Engineer: How does a small helical binder cover a surface where aromatic and aliphatic side chains lie among lysines and glutamates, which are costly to bury without partners? The target is a bacterial TIR domain-containing protein.

Target sequence: MPYYQIQAILSGNRTKTITNKTENATLTDFVLPFISNGAIELNWGNNKNTYQVLELRIYKTKNAWDKKGGIKFEVLTQKSRNIYSFFEKKAMSILKAKTYPVFIIMPIQGDKFGTQNDQRIFKEFELRFQQIEALLQDFDCTAIRIDKEYALEELVKRIKQEIERSLFVIADLTEERPSCYFEAGYGEAKGKPIIYIASKESAIAPGSKTNIHFDIHRNVNYFSNHEEMNDKIKNVIEKNKEKLFTPAEERILQTG

Starting minibinder: MERLLEAFDDEELLALRRTTRRFIGAFEAVARRGDGSARAREMVRDLSRTADLIERKRARRARR

Predicted structure:
């Protein structure tokens, strides 16, 4: 395992040396705080101290550095390349990803110039998306949907990409569109949690006292209006936070 | 559709077939109740065609 040696440049030409860290500790404990706040925390004995940092320098070594081992830290830095920029790129990627993507499966209604019914449907799904989008901001999530029609091959490629990077999926089944069911099926195939919703006016709900149940943890949440829709979504998110907010990226980091 | 199914590996196709069959069962239940049954029968037909295409794709891959 390689070692990372860190030099923090402070005001007044002072420096702090932090030695023998892992790659993950270098990123999370030093580089991210430096980029975010211009500061790092160090322990002096039992005290935590915050230092304002002008520059971080980072050096990779095969062996641990030992203060008593005869090689001065300055000699080590002269023979090694400063690799701060490698960590900066990783940290900026993390900081840009401030919200979690959530893919929204719903009918694409592109005919705002069609019949009155086509226009009503278009406006309804625009409003539903806006309401879901606003709710998801309360959970640090960004709603994503397919916003135009694609050729079928391009649509499948786009859907796979968005579902795979999403934390979970919300699927609106109201219009009983085969494409929406195909998208939901793929999400389940990738192991994504899916919150199913549908209007009580849909063919799968109203006039019947039976809800469709896919299994014990994927019930369809029926609604009569946008407030009820969002209350149902909010309730599912709150009851299932740990399941919904365990991203696949965390598993990849653990297996590296 | 068959060409698009090439983007899915065998494990994904199995899971997709399973979920499609669950959806078919849901629409068959709606169709039996009679309420909204014309749309439900259309969905059964459309989803059944999808399930058949998935099954044919899996069968062709198994011969390789």

Analyst: It has to match both shape and polarity. The structures and effects I describe are a model's predictions, plausible but untested. The binder has 64 residues, so any higher number belongs to the target. Each mutant is compared with the reference, the best design so far.

Engineer: What happens to binding when the binder carries A7L/G36N?

Analyst: It probably improves, and this becomes the reference. In the first helix, L7 keeps alanine's backbone hydrogen bond to K160 and adds packing against V156 and K157. In a loop, N36 rests on A203, where glycine has no steady partner. Either mutation could be responsible.

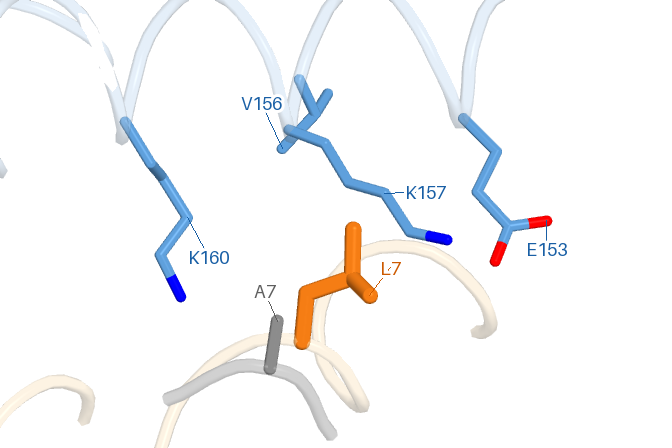
A7L beside target E153, V156, K157 and K160, with the old side chain gray, the new one orange and target residues blue. Here and below, any dashes link polar atoms that lie close in one sampled model; the discussion ignores those that don't recur across predictions.

Engineer: Is it a worse binder after A26Y?

Analyst: Yes, it is predicted to bind worse. A26, in the second helix, touches I212. Tyrosine also reaches I204 and F214 and hydrogen-bonds to Y222, but L4, L47 and T50 lose contacts. Accommodating the ring may shift the binder, and alanine stays.

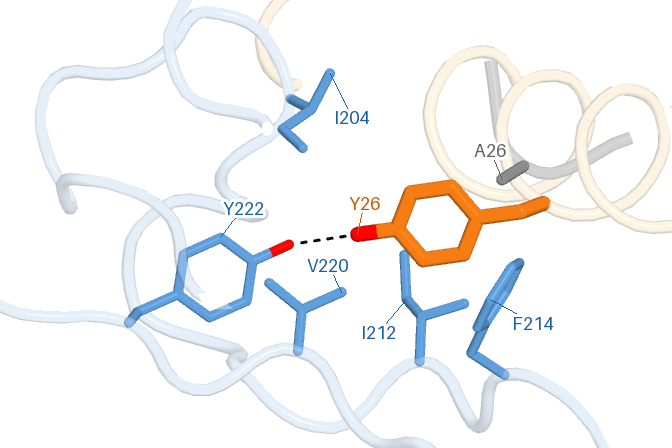
A26Y with target I204, I212, F214 and Y222.

Engineer: How does E12Q affect the thermodynamic favorability of binding?

Analyst: It is expected to go down. E12, in the second helix, forms salt bridges with K160 and K190 and a hydrogen bond with Y186. Neutral glutamine only grazes A189 and K190. Those bonds seem to outweigh any repulsion from nearby E164.

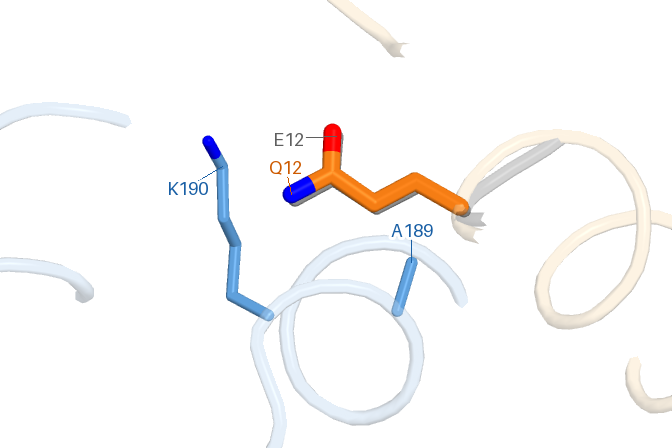
E12Q near target A189 and K190, with the old binder laid onto the new pose.

Engineer: What if we go with A26I/R33N?

Analyst: Predicted binding gets much weaker. In the reference, A26 touches I212, while R33, later in the same helix, hydrogen-bonds to the backbone of A203 and A205. The mutant cannot be placed reliably on the target, so its contacts and the share of each mutation are unknown.

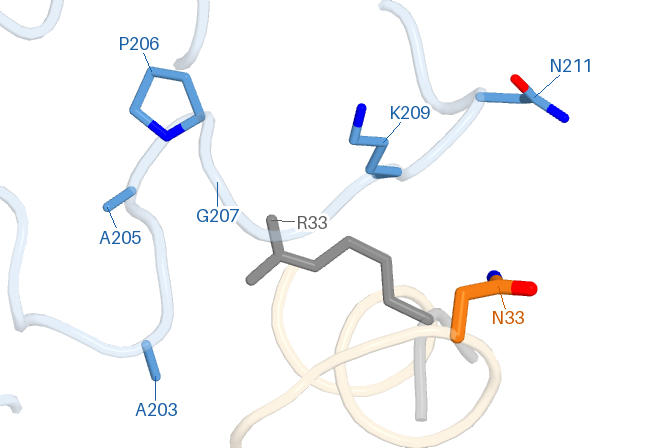
R33N with target A203, A205 and P206.

Engineer: Does E12D improve affinity?

Analyst: No, computed affinity drops sharply. Aspartate keeps the salt bridge to K190 but loses K160 and Y186. It is one methylene shorter, which suggests that reach matters as well as charge. The contacts don't explain why it fares worse than glutamine.

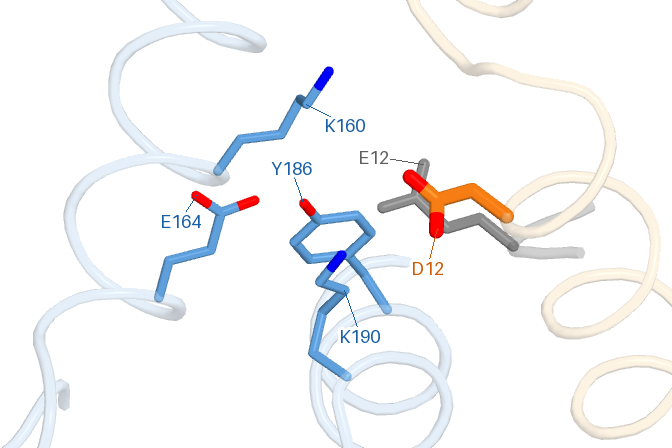
E12D among target K160, E164, Y186 and K190.

Engineer: What happens when the binder carries T20M?

Analyst: Binding probably improves, making this the reference. T20, in the second helix, has no steady contact, whereas methionine brushes Y181, F182 and G185, and neighboring T19 gains packing against E188. The flexible nonpolar chain may fill a gap, though such light contact is thin evidence.

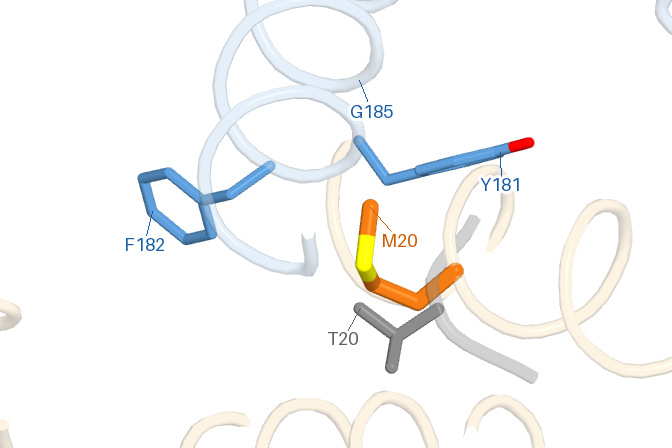
T20M beside target Y181, F182 and G185.

Engineer: Is the T19S mutant worse than that reference?

Analyst: No, it is predicted to bind better, and we carry it forward. T19 lies against G185 and E188, and serine exchanges that packing for a hydrogen bond to E188. Without the methyl group, the hydroxyl may fit more comfortably against the target helix.

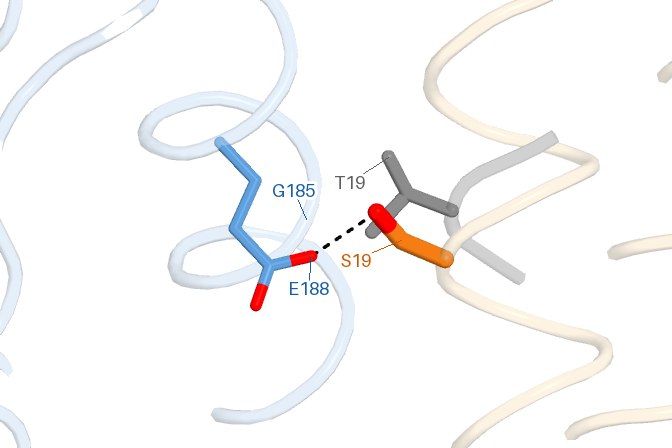
T19S with target G185 and E188.

Engineer: How is the favorability of binding affected by R39K?

Analyst: It is essentially unaffected in the model, so arginine stays. R39, in the third helix, hydrogen-bonds to the E176 backbone and touches A203. Lysine loses the bond but lies against both residues, which may compensate.

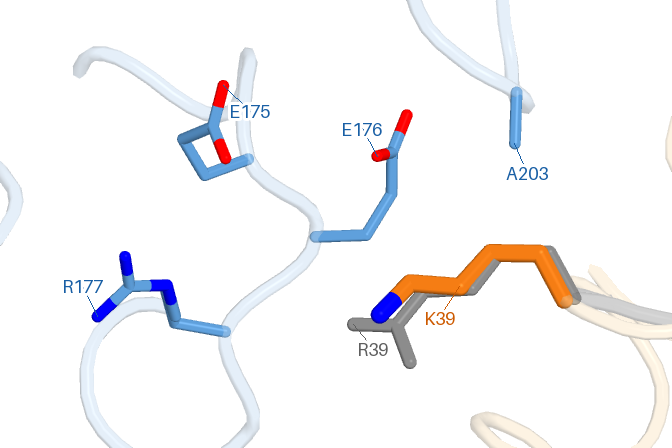
R39K near target E175, E176, R177 and A203.

Engineer: And if we go with R33A?

Analyst: Predicted binding is roughly unchanged, and the reference stands. Alanine gives up the hydrogen bonds to the A203 and A205 backbone, while F27, D35 and R39 gain packing. Either those bonds are worth little or the new contacts offset them.

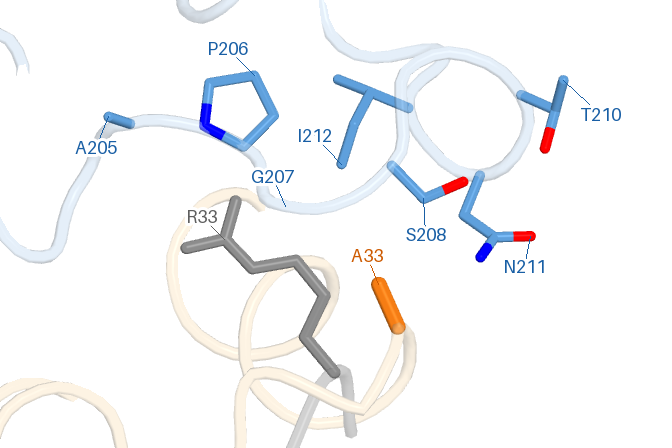
R33A beside target A205, P206 and G207.

Engineer: Can you tell me whether S19T/N36G improves affinity?

Analyst: No, modelled affinity drops. Both mutations restore starting residues. G36 loses the contact with A203, while T19 keeps the E188 hydrogen bond and presses on G185 and E188. L16 also loses Y186. That hydrogen bond is therefore not unique to serine, and the cost could come from either position.

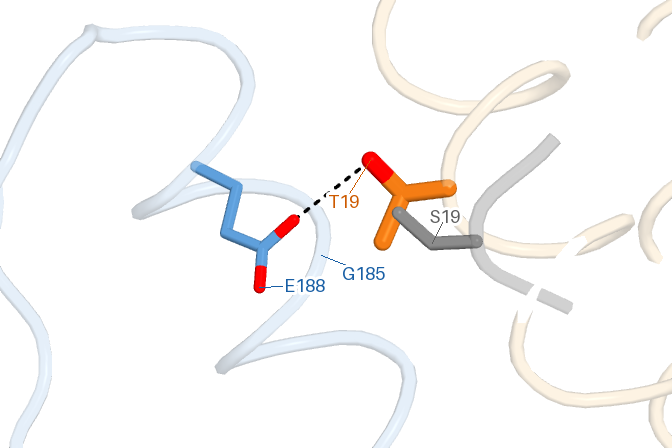
S19T with target G185 and E188.

Engineer: What happens to binding with F27A/R33P?

Analyst: It probably deteriorates greatly. F27, in the second helix, nestles against E176, Y181 and I204, and alanine reaches none of them. Proline loses arginine's hydrogen bonds and may distort the helix. Since R33A is tolerated, I suspect the missing ring or the proline itself, but cannot separate them.

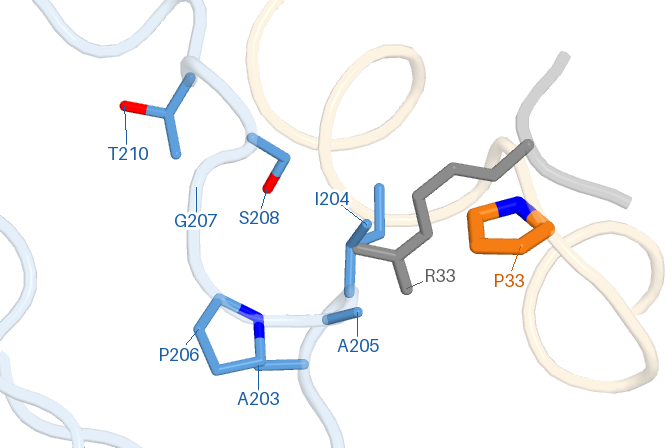
R33P near target A203, I204, A205 and P206.

Engineer: Is the binder worse after L16V?

Analyst: Yes, it is predicted to bind far worse. L16, in the second helix, spans F182, G185 and Y186. Valine keeps the aromatic partners but misses G185. Glycine leaves a hollow in a helix surface, which the longer leucine plausibly fills. Valine also suits helices less well.

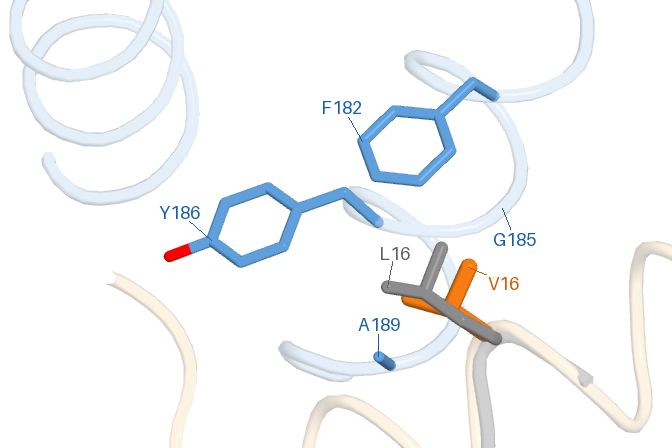
L16V against target F182, G185, Y186 and A189.

Engineer: How does R39Y affect the favorability of binding?

Analyst: It falls steeply in the prediction. Tyrosine trades the bond to the E176 backbone and the A203 contact for another hydrogen bond to E176 and packing against E176 and H213. Meanwhile, E12 and L16 lose packing with Y186, and F27 loses I204. The rigid ring may displace the second helix.

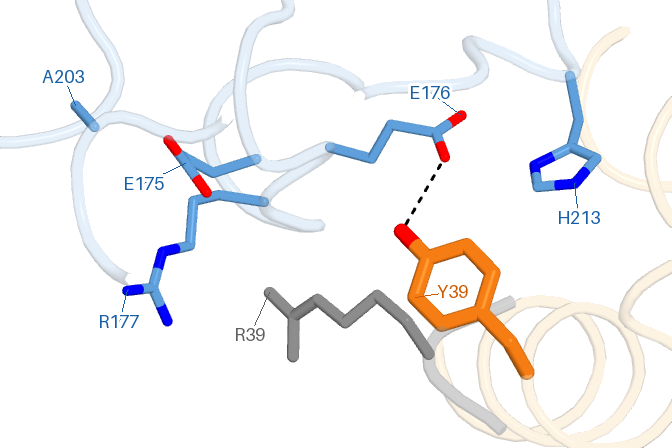
R39Y with target E176, A203 and H213.

Engineer: What if we go with L7F/A26E?

Analyst: Binding is expected to get much weaker. F7 keeps V156 and the backbone bond to K160 but swaps K157 for E153. A26 has no steady contact in this reference, whereas E26 meets F214 and I216. A charge against nonpolar residues may be costly, though the larger ring could also contribute.

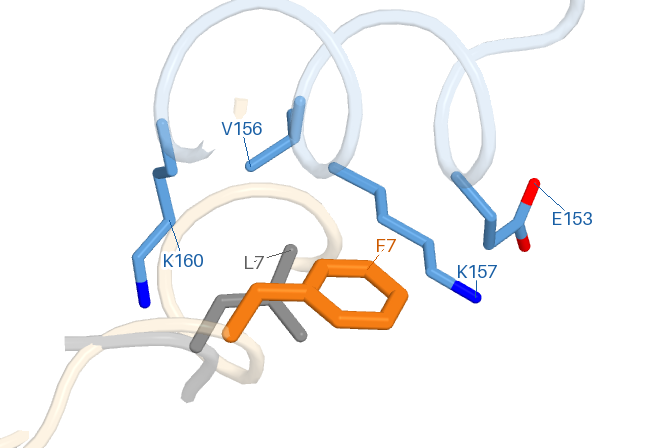
L7F beside target E153, V156, K157 and K160.

Engineer: Does D46L improve affinity?

Analyst: No, computed affinity is steady, so aspartate stays. Both side chains touch P178 from the third helix. Leucine finds no additional partner, which may be why its hydrophobicity brings no gain.

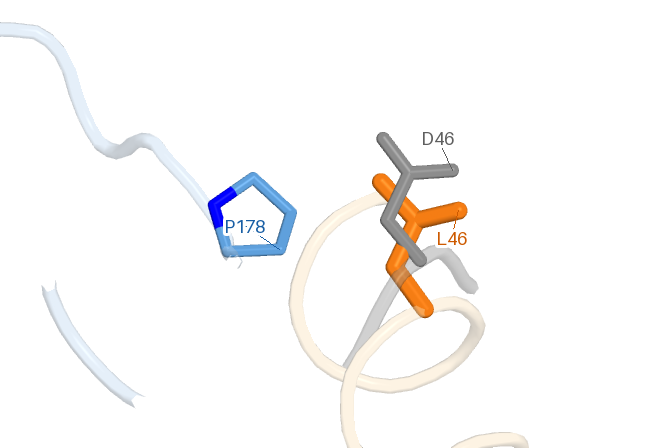
D46L with target P178.

Engineer: What happens when the binder carries L4H?

Analyst: Binding probably stays level, and the reference is retained. L4, in the first helix, contacts L152, E153 and V156. Histidine keeps the nonpolar partners, which appears sufficient. Elsewhere, M1 gains F182 and L7 loses its backbone bond to K160.

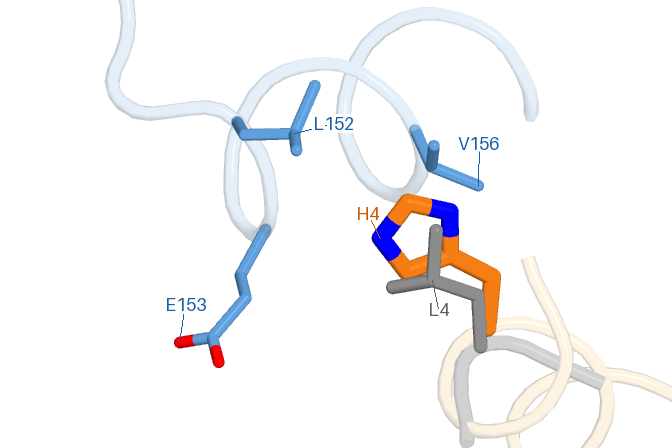
L4H near target L152, E153 and V156.

Engineer: Which design comes out best?

Analyst: The one carrying A7L/T19S/T20M/G36N. It is predicted to bind far better than the start, with a confidently modelled interface.

Final sequence: MERLLELFDDEELLALRRSMRRFIGAFEAVARRGDNSARAREMVRDLSRTADLIERKRARRARR

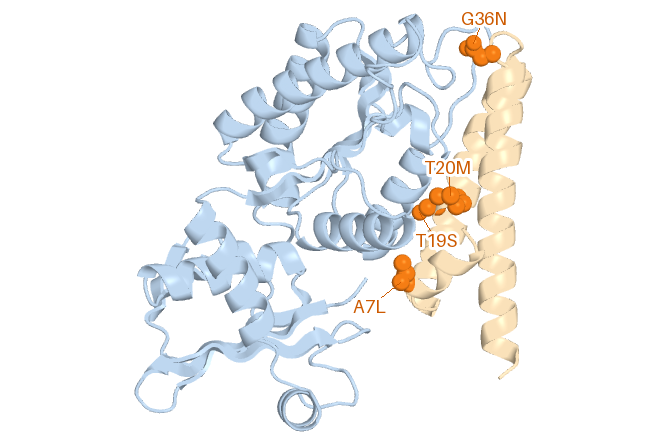
The final complex, with the target pale blue, the binder pale orange and side chains that differ from the start as orange spheres.

Engineer: So what does this target want from a binder?

Analyst: The predictions favor nonpolar packing bordered by well-placed polar groups. Binder L4, L7 and F8 cover the V156 patch, L16 spans F182, G185 and Y186, and F23, F27 and M43 gather around Y181. Single mutations support leucine at 16, a small serine facing E188 at 19, methionine at 20, and glutamate at 12, long enough to reach both K160 and K190. L7 and N36 are supported as a pair, and R22 supplies a modelled salt bridge to E188.

There is latitude for histidine at 4, alanine at 33, lysine at 39 and leucine at 46. The predictions disfavor shortening or neutralizing E12, trimming L16 to valine, and putting tyrosine at 26 or 39. Every mutant that enlarges A26 fares worse, as does the one lacking F27, though most of that evidence comes from paired mutations. New contacts seem a poor bargain when they disturb those that hold the helices in place.